The target is a Type VII secretion system protein EssD-like domain-containing protein from Pseudomonadota.

Target sequence: MGLSDSGLHAKYRHNENGSLKSATAKIRTEDLGKGTSTNSSSRIFARNLGCEGDDAGHAIGNRLGGSGGKSNVFPQAPSVNRGEFRDFEGDVAESVKRGSNVIVRVVPQYDEGSTRPHSILYQARVDGSTESRIFLNPCSCNC

Starting nanobody, numbered sequentially along the chain: EVQLVESGGGVVQPGGSLRLSCVASRIISRLLIIAWYRQTPGNQRDWLATIDNDDKTYYADSVKGRFTVSRDNAKNTVYLQMNSLRPEDTALYYCRDLGDDYWGQGTLVTVSS

Folding the sequences together gives this model.
Amino acid sequence: MGLSDSGLHAKYRHNENGSLKSATAKIRTEDLGKGTSTNSSSRIFARNLGCEGDDAGHAIGNRLGGSGGKSNVFPQAPSVNRGEFRDFEGDVAESVKRGSNVIVRVVPQYDEGSTRPHSILYQARVDGSTESRIFLNPCSCNC
Amino acid sequence: EVQLVESGGGVVQPGGSLRLSCVASRIISRLLIIAWYRQTPGNQRDWLATIDNDDKTYYADSVKGRFTVSRDNAKNTVYLQMNSLRPEDTALYYCRDLGDDYWGQGTLVTVSS
């Protein structure tokens, strides 16, 4: 039996230019800690959509069971990926650990035609109550 | 289904001010998040500003300090206050509900002497 049966109930939509449009997932307790790290293919994908300094950021977090593959990554500023975005993911994980019903929706926001999001909308529905956050995605490259 | 209607566009001189309004047909939720975009001639729509469900505001670098987004929940309206307008601010301005991805029809702002 494999480590993961790929059971995360996630839905991904992508724009015609390849960028992530939205990621939605129901996060169950058994999904926690079962995500996968990005690989060279997904990192190249994210950098081609963004800039050289970007991380390949998980839309559905690794700690929430999210894949490191292309379908679940977007070009993300390292300061955001490793800071406040990650902290919010931690709060979501705690709600799942408490046994709450958790649905997350991650929607990168773009200038029209752009492949690098300027901000990310993150919605977490916890037991019917929705919390939303906006995370800026500042670019330190030649964007 | 929510309908968004922008208004308040017009012609102003450089250095002038305008306040745009975005009226929603109904309150979608207490978590309504509204963004403003603009489209200059021959270009795609660019993000300008967002107001989230806690009335926190976020701005593109190109307009920070000149534009202010705000909300009046009693009127179900989001505003974009535009100060120190420049000719390059001439554009069709749209509001957008980020939660359900609805766009308004746009309101035209022309900055010329």

All the structures and binding effects described here are computed, and none has been measured.

## Design 1: D101Q

The first change, D101Q in the nanobody's CDR3, brings a large predicted gain. Asp101 has no steady contact with the target, whereas the longer, neutral Gln101 rests against target Val107. The binder's framework residue Tyr37 also gains a hydrogen bond to the backbone of target Tyr110. An amide is easier to place beside a hydrophobic side chain than a carboxylate is, which may help in this setting, though the benefit could also come from the new bond elsewhere. This becomes the working design.

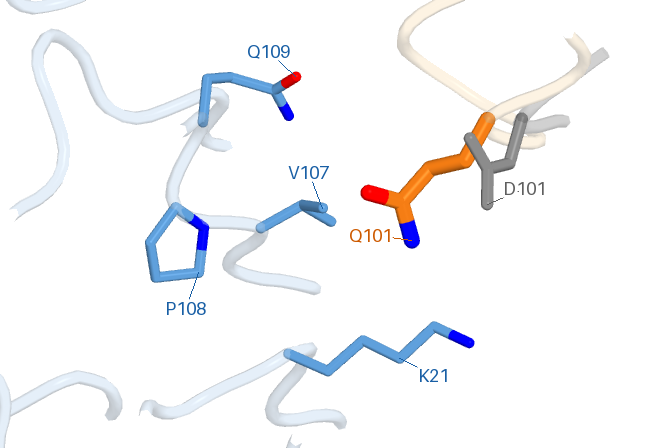
D101Q is shown with the old side chain in gray, the new one in orange, and target residues Lys21, Val107, Pro108 and Gln109 in blue. The close-ups each come from a single predicted structure, whose polar contacts are dashed; the text follows the consensus of the predictions, so the two can differ.

## Design 2: L98Q

With L98Q, also in CDR3, predicted affinity is lower. Leu98 packs against target Gln109, and glutamine keeps that contact while adding a hydrogen bond. However, binder Ile33 loses its packing with target Ile134, and the backbone of binder Gly99 loses its bond to target Arg105. The site probably suits a branched hydrophobic side chain better than a polar one, so Leu98 stays.

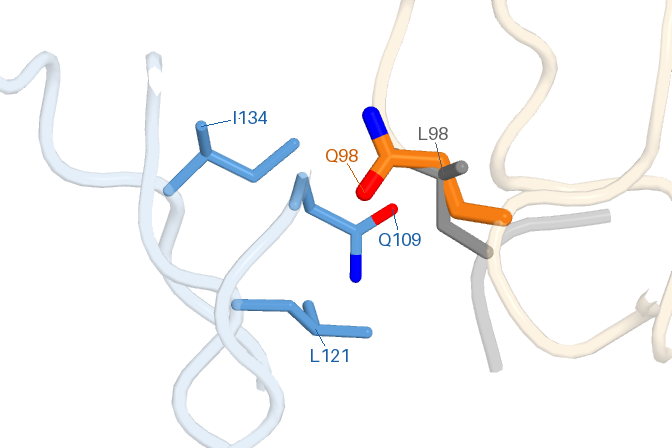
L98Q is shown with target Gln109, Leu121 and Ile134.

## Design 3: Y58V

Y58V in CDR2 is expected to reduce affinity sharply. The ring of Tyr58 lies against Ile134 and Leu136, two hydrophobic residues on a target strand. With valine in its place, the nanobody has no reliably modelled position on the target. Valine is hydrophobic too, but it is likely too small to cover both residues. The working design keeps Tyr58.

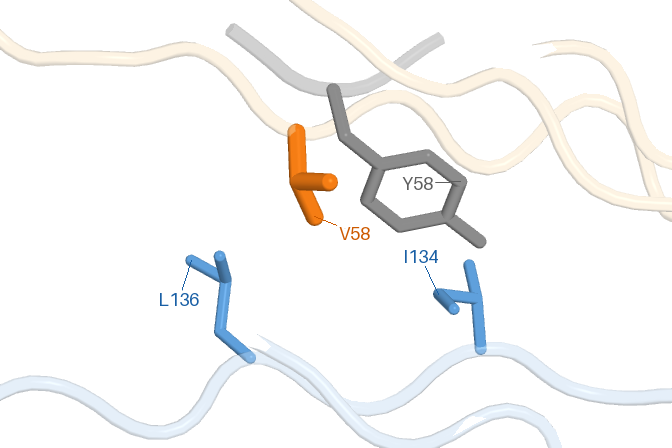
Y58V is shown beside target Ile134 and Leu136.

## Design 4: I33V, T50Y and N53S

Combining I33V in CDR1 with T50Y and N53S in CDR2 gives a large predicted loss. Locally, the contacts look richer. Ile33 packs against target Ile134, while Val33 also reaches Leu121 and Ser132. Thr50 and Asn53 only graze the target, but Tyr50 hydrogen-bonds to its Ser119 and Ser53 to the backbone of its Ser132.

The nanobody shifts, though, and its framework loses hydrogen bonds at the target's loop: Tyr37 to Tyr110, and Arg45 to Glu112. Binder Asp54 and Lys56 also end up near like charges, target Glu131 and Arg133. These costs seem to outweigh the new contacts, and all three changes are dropped.

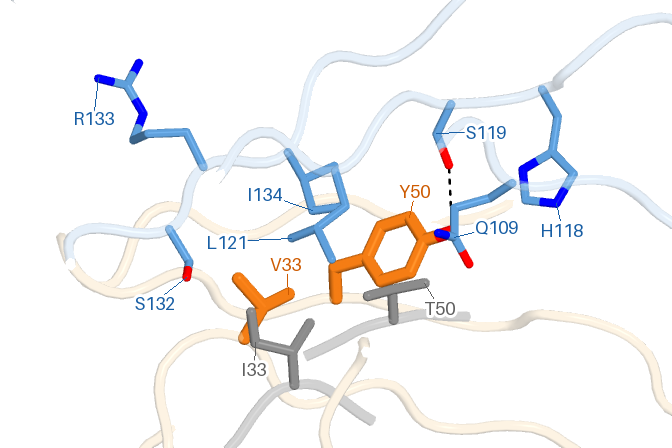
I33V and T50Y are shown with target residues including Ser119, Leu121, Ser132 and Ile134.

## Design 5: L98I and G99E

The CDR3 pair L98I and G99E comes out ahead in the prediction. Ile98 keeps leucine's packing against target Gln109 and adds the hydrophobic Leu121. Glu99 preserves glycine's backbone bond to target Arg105, and its side chain adds a hydrogen bond to Gln123. Binder Ile33 loosens its contact with target Ile134. Either change could account for the benefit, and both enter the working design.

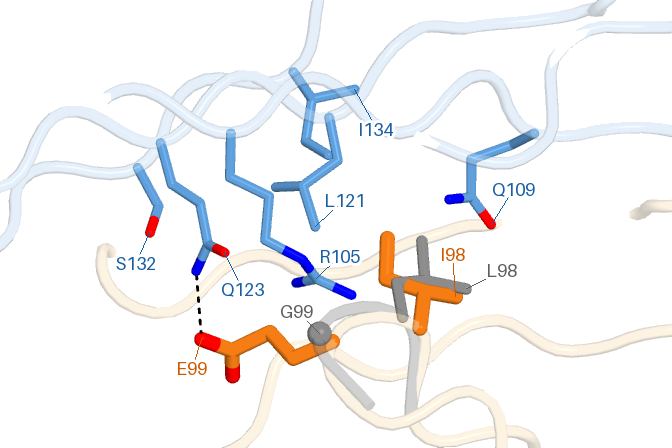
L98I and G99E are shown with target residues including Arg105, Gln109, Leu121 and Gln123.

## Design 6: N53D and D54K

Making N53D and D54K together in CDR2 is predicted to be harmless, with no clear benefit either. Asp53 brushes target Ser132 just as asparagine does. Asp54 has no steady partner, while Lys54 hydrogen-bonds to the backbone of that same serine. An exposed bond like this competes with water and may be worth little. The working design stays as it is.

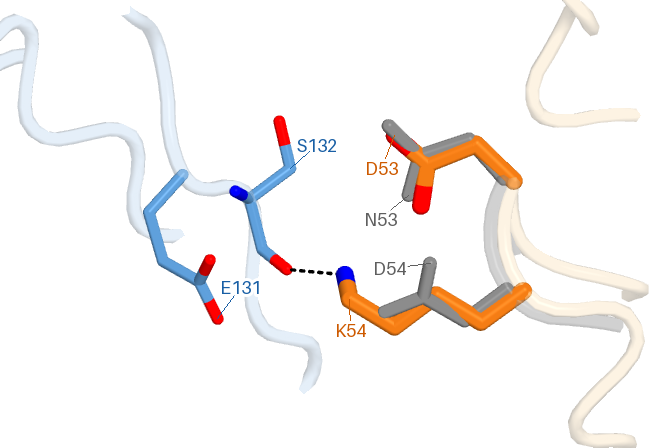
N53D and D54K are shown near target Glu131 and Ser132.

## Design 7: S29F

S29F in CDR1 falls far behind in the prediction. Neither serine nor phenylalanine makes steady contact with the target here. Elsewhere, binder Glu99 trades its backbone bond to target Arg105 for a salt bridge with the same residue. The contacts do not explain so large an effect, and Ser29 is retained.

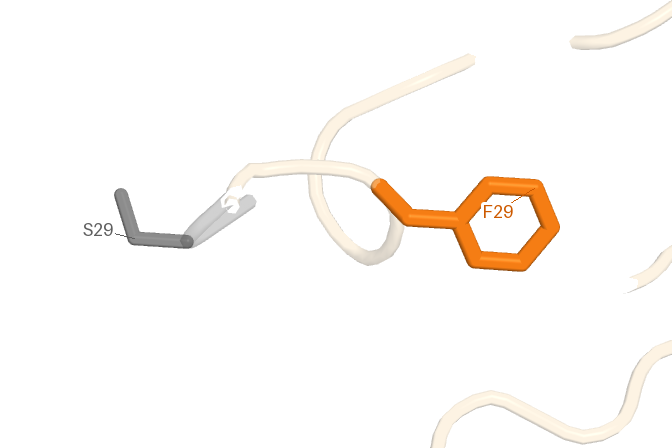
S29F is shown with the old binder laid onto the new pose, and no target residue is close enough to be drawn.

## Design 8: I33V, D52W and Y58F

For I33V, D52W and Y58F together, predicted affinity is much lower. In the working design, Ile33 and Asp52 only skim the target around Ile134, while Tyr58 packs against Ile134 and Leu136. The variant settles into no dependable pose, so its contacts cannot be read. A bulky tryptophan might crowd this surface, but the three changes cannot be separated. None is kept.

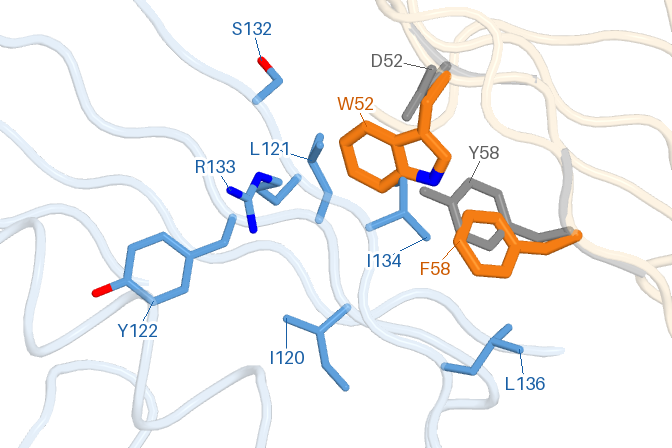
D52W and Y58F are shown on the earlier design's pose, with target residues including Leu121, Ser132, Ile134 and Leu136.

## Design 9: I33L, N53A and Y58L

The set I33L, N53A and Y58L is predicted to be very harmful. Ile33 and Asn53 have only glancing contacts to give up, but Tyr58 covers target Ile134 and Leu136. Again the complex cannot be modelled with confidence. Losing the ring is a plausible cause, given the result with valine, although the other changes may contribute. The set is discarded.

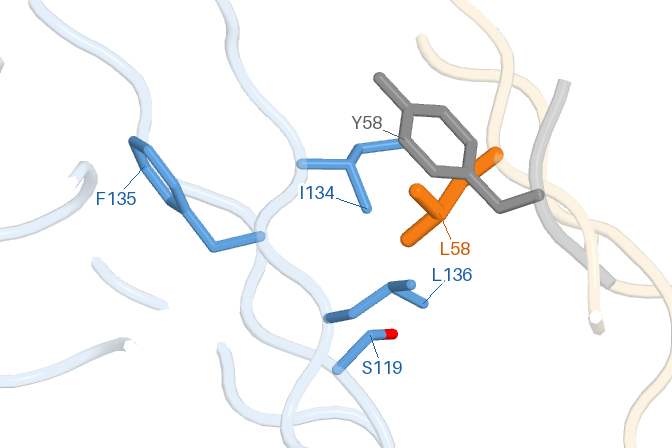
Y58L is shown with target Ser119, Ile134, Phe135 and Leu136.

## Design 10: N53D

On its own, N53D produces a large predicted loss. Asn53 makes only faint contact with target Ser132, yet with aspartate there the binding pose becomes uncertain. The old contact offers no explanation. One possibility is that the change crowds negative charge into the binder's CDR2, already home to Asp52, Asp54 and Asp55, and that Lys54 offsets this in Design 6. Asn53 remains.

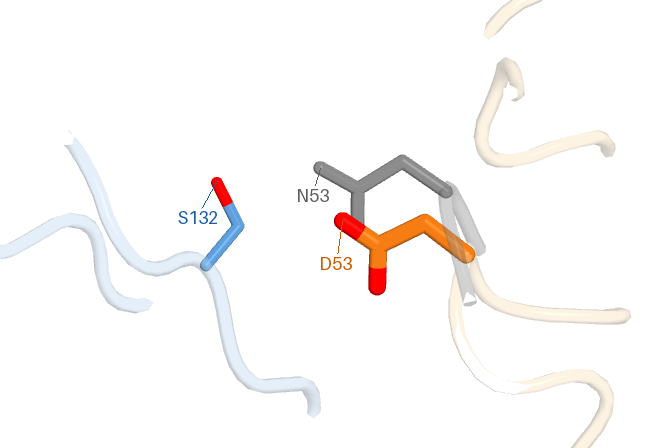
N53D is shown next to target Ser132.

## Design 11: N53D, I98G and E99N

N53D combined with I98G and E99N is expected to reduce affinity substantially. Asp53 now hydrogen-bonds to target Ser132, and binder Ile33, Trp47 and Thr50 gain some packing. But Gly98 offers only a backbone bond to target Gln109, where isoleucine packs against both Gln109 and Leu121. Asn99 bonds to target Arg105 but lacks glutamate's link to Gln123. The stripped-down CDR3 probably costs something, though N53D is damaging even alone in the prediction. The working design is unchanged.

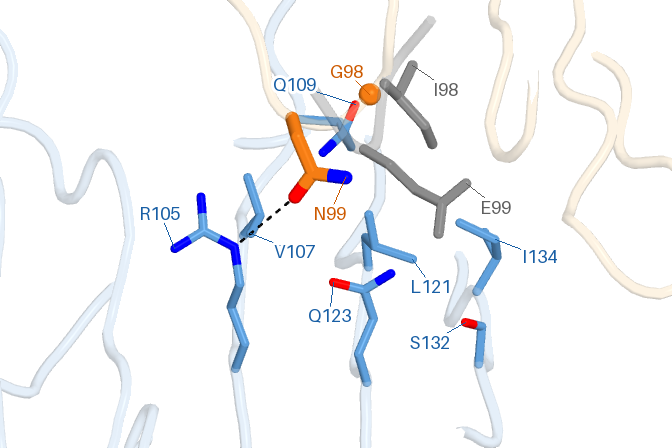
I98G and E99N are shown with target residues including Arg105, Gln109, Leu121 and Gln123.

## Design 12: I28G, D54K and Y58F

Together, I28G, D54K and Y58F are predicted to be helpful. Position 28 in CDR1 has no steady target contact before or after. Lys54 replaces an unpartnered aspartate and forms a salt bridge with target Glu131. Phe58 packs against target Ile134 and Leu136 as tyrosine does, suggesting that the hydroxyl is dispensable. Binder Asp46 also settles against target Asp111, despite their like charges.

The salt bridge is an appealing explanation, but no design isolates it, and D54K with N53D brings no predicted gain. All three changes pass into the working design.

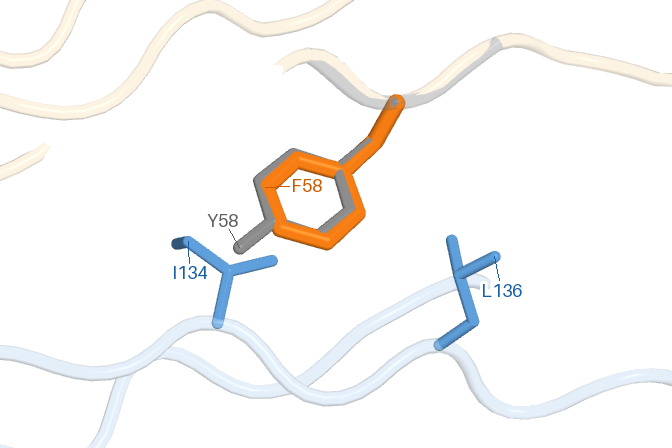
Y58F is shown beside target Ile134 and Leu136.

## Design 13: F58L, I98N and Q101H

Predicted affinity is far lower with F58L, I98N and Q101H. Leu58 still meets target Ile134 and Leu136, but without a ring. Asn98 keeps isoleucine's contact with target Leu121 and loses the one with Gln109. Gln101 by now only grazes target Lys21, Arg105 and Val107, and histidine finds no steady partner.

Binder Lys56 gains a salt bridge with target Glu84, while binder Glu99 loses its backbone bond to target Arg105. Weakening two hydrophobic contacts at once may be the main problem. These changes are set aside.

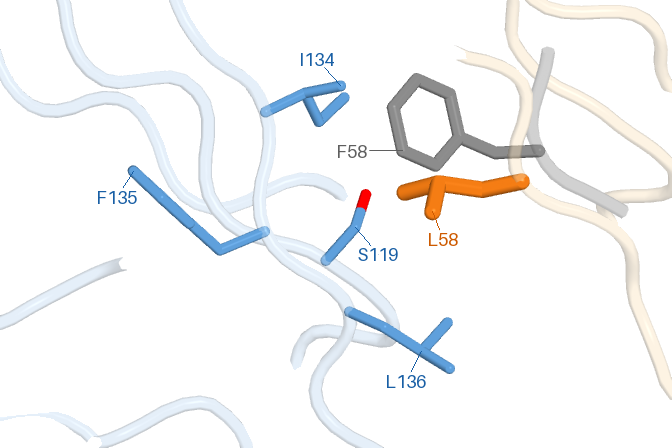
F58L is shown with target Ser119, Ile134, Phe135 and Leu136.

## Design 14: F58I

The single change F58I comes out behind in the prediction. Isoleucine touches the same target residues as phenylalanine, Ile134 and Leu136, but the surrounding interface adjusts. Binder Arg45 and Asp46 lose packing against target Glu112 and Asp111, and binder Glu99 loses its backbone bond to target Arg105. The salt bridge from binder Lys56 to target Glu84 reappears without making up the difference. A flat ring seems to seat the nanobody better than a branched chain does here, so Phe58 stays.

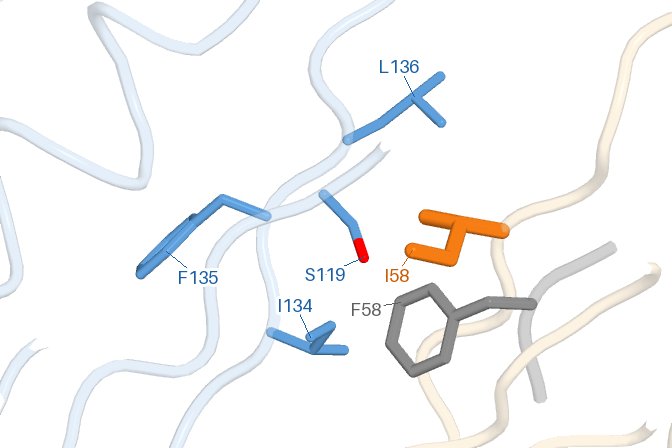
F58I is shown with target Ser119, Ile134, Phe135 and Leu136.

## Design 15: N53Y and I98M

Pairing N53Y with I98M leads to a predicted loss. Tyr53 turns a glancing contact with target Ser132 into packing and a hydrogen bond to its backbone. Met98 packs against target Gln109 and bonds to it through the backbone, but gives up isoleucine's contact with Leu121. That hydrophobic contact may be worth more than the added bonds, though either change could be responsible. Neither is adopted.

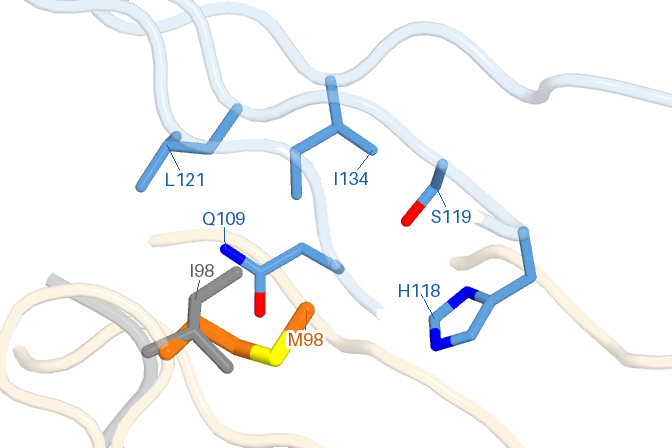
I98M is shown with target residues including Gln109, Leu121 and Ile134.

## Design 16: G28T, N53D and Q101D

G28T, N53D and Q101D leave predicted affinity about the same. Position 28 still has no steady partner, Asp53 skims target Ser132 as asparagine does, and Asp101 gives up only glutamine's faint contacts around target Val107.

Context evidently matters, because this set reverses the first change and includes one predicted to be very harmful alone. Gln101 may count for less now that its packing has faded, and Asp53 once more has Lys54 beside it. Effects could also be cancelling. The working design is kept.

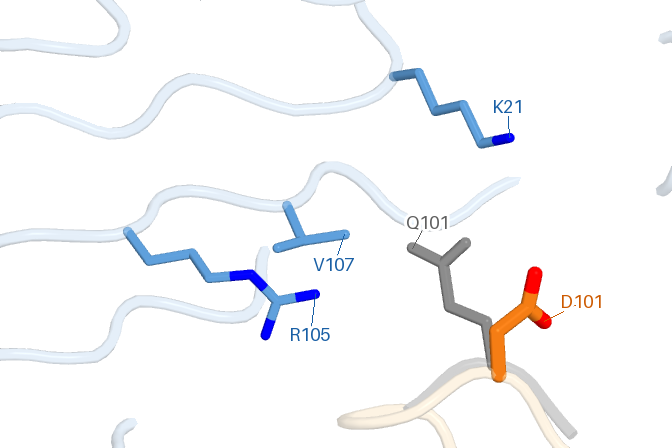
Q101D is shown with target Lys21, Arg105 and Val107.

## Design 17: F58W, R96L and E99D

With F58W, R96L and E99D, the prediction is a large loss. Trp58 keeps phenylalanine's contacts with target Ile134 and Leu136, and Leu96 gives up arginine's slight touch on target Gln109. Asp99 retains glutamate's bonds to target Arg105 and Gln123 and adds a salt bridge with Arg105. Binder Asp46 loses its packing against target Asp111, but these modest differences do not account for the result. None of the three is carried forward.

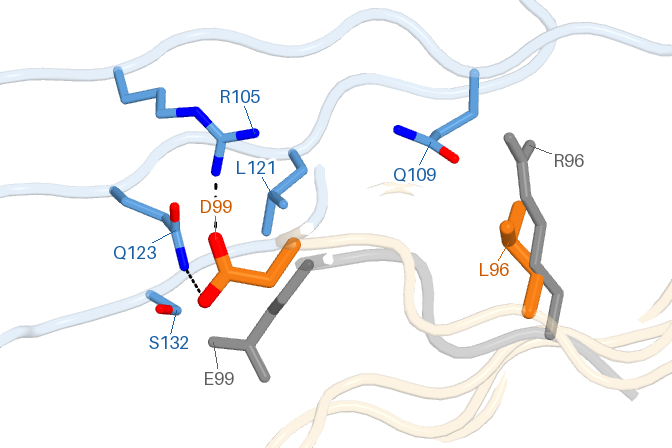
R96L and E99D are shown with target residues including Arg105, Gln109, Leu121 and Gln123.

## The final design

Design 12 is the best overall, with predicted affinity far above the start and a confidently modelled interface. It carries I28G, D54K, Y58F, L98I, G99E and D101Q.

Final sequence: EVQLVESGGGVVQPGGSLRLSCVASRIGSRLLIIAWYRQTPGNQRDWLATIDNKDKTFYADSVKGRFTVSRDNAKNTVYLQMNSLRPEDTALYYCRDIEDQYWGQGTLVTVSS

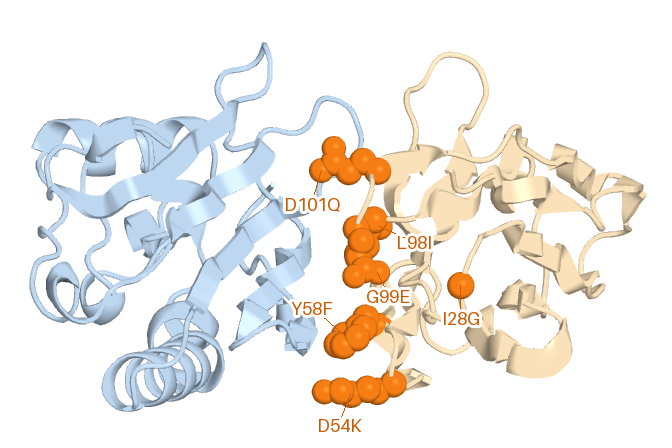
The final complex has the target in pale blue, the binder in pale orange, and the side chains that differ from the start as orange spheres.

## What the predictions favor

The predictions favor a binder that holds the target's loop with its framework while CDR2 and CDR3 cover the neighboring strands. At the loop, binder Tyr37 and Trp47 hydrogen-bond to target Tyr110 and Asp111, and Trp47 also packs against His118. Binder Gln44 and Arg45 meet target Glu112, with the arginine supplying backbone bonds and a salt bridge. These framework positions are never varied, so their importance is inferred from their contacts.

On the strands, the clearest preference is for a phenylalanine or tyrosine ring at binder position 58, over target Ile134 and Leu136. Position 98 suits a branched hydrophobic residue, with isoleucine reaching both Gln109 and Leu121 on the target. Glutamate at 99 pairs with target Arg105 and Gln123, and lysine at 54 with target Glu131, although each arrives alongside other changes. Glutamine at 101 brings a large predicted gain at first but may matter less later.

The predictions argue against aliphatic residues at 58, polar residues or glycine at 98, phenylalanine at 29, and aspartate at 53 without lysine beside it. They also give little reward for extra hydrogen bonds that come at the cost of hydrophobic packing or of the framework's hold on the target's loop.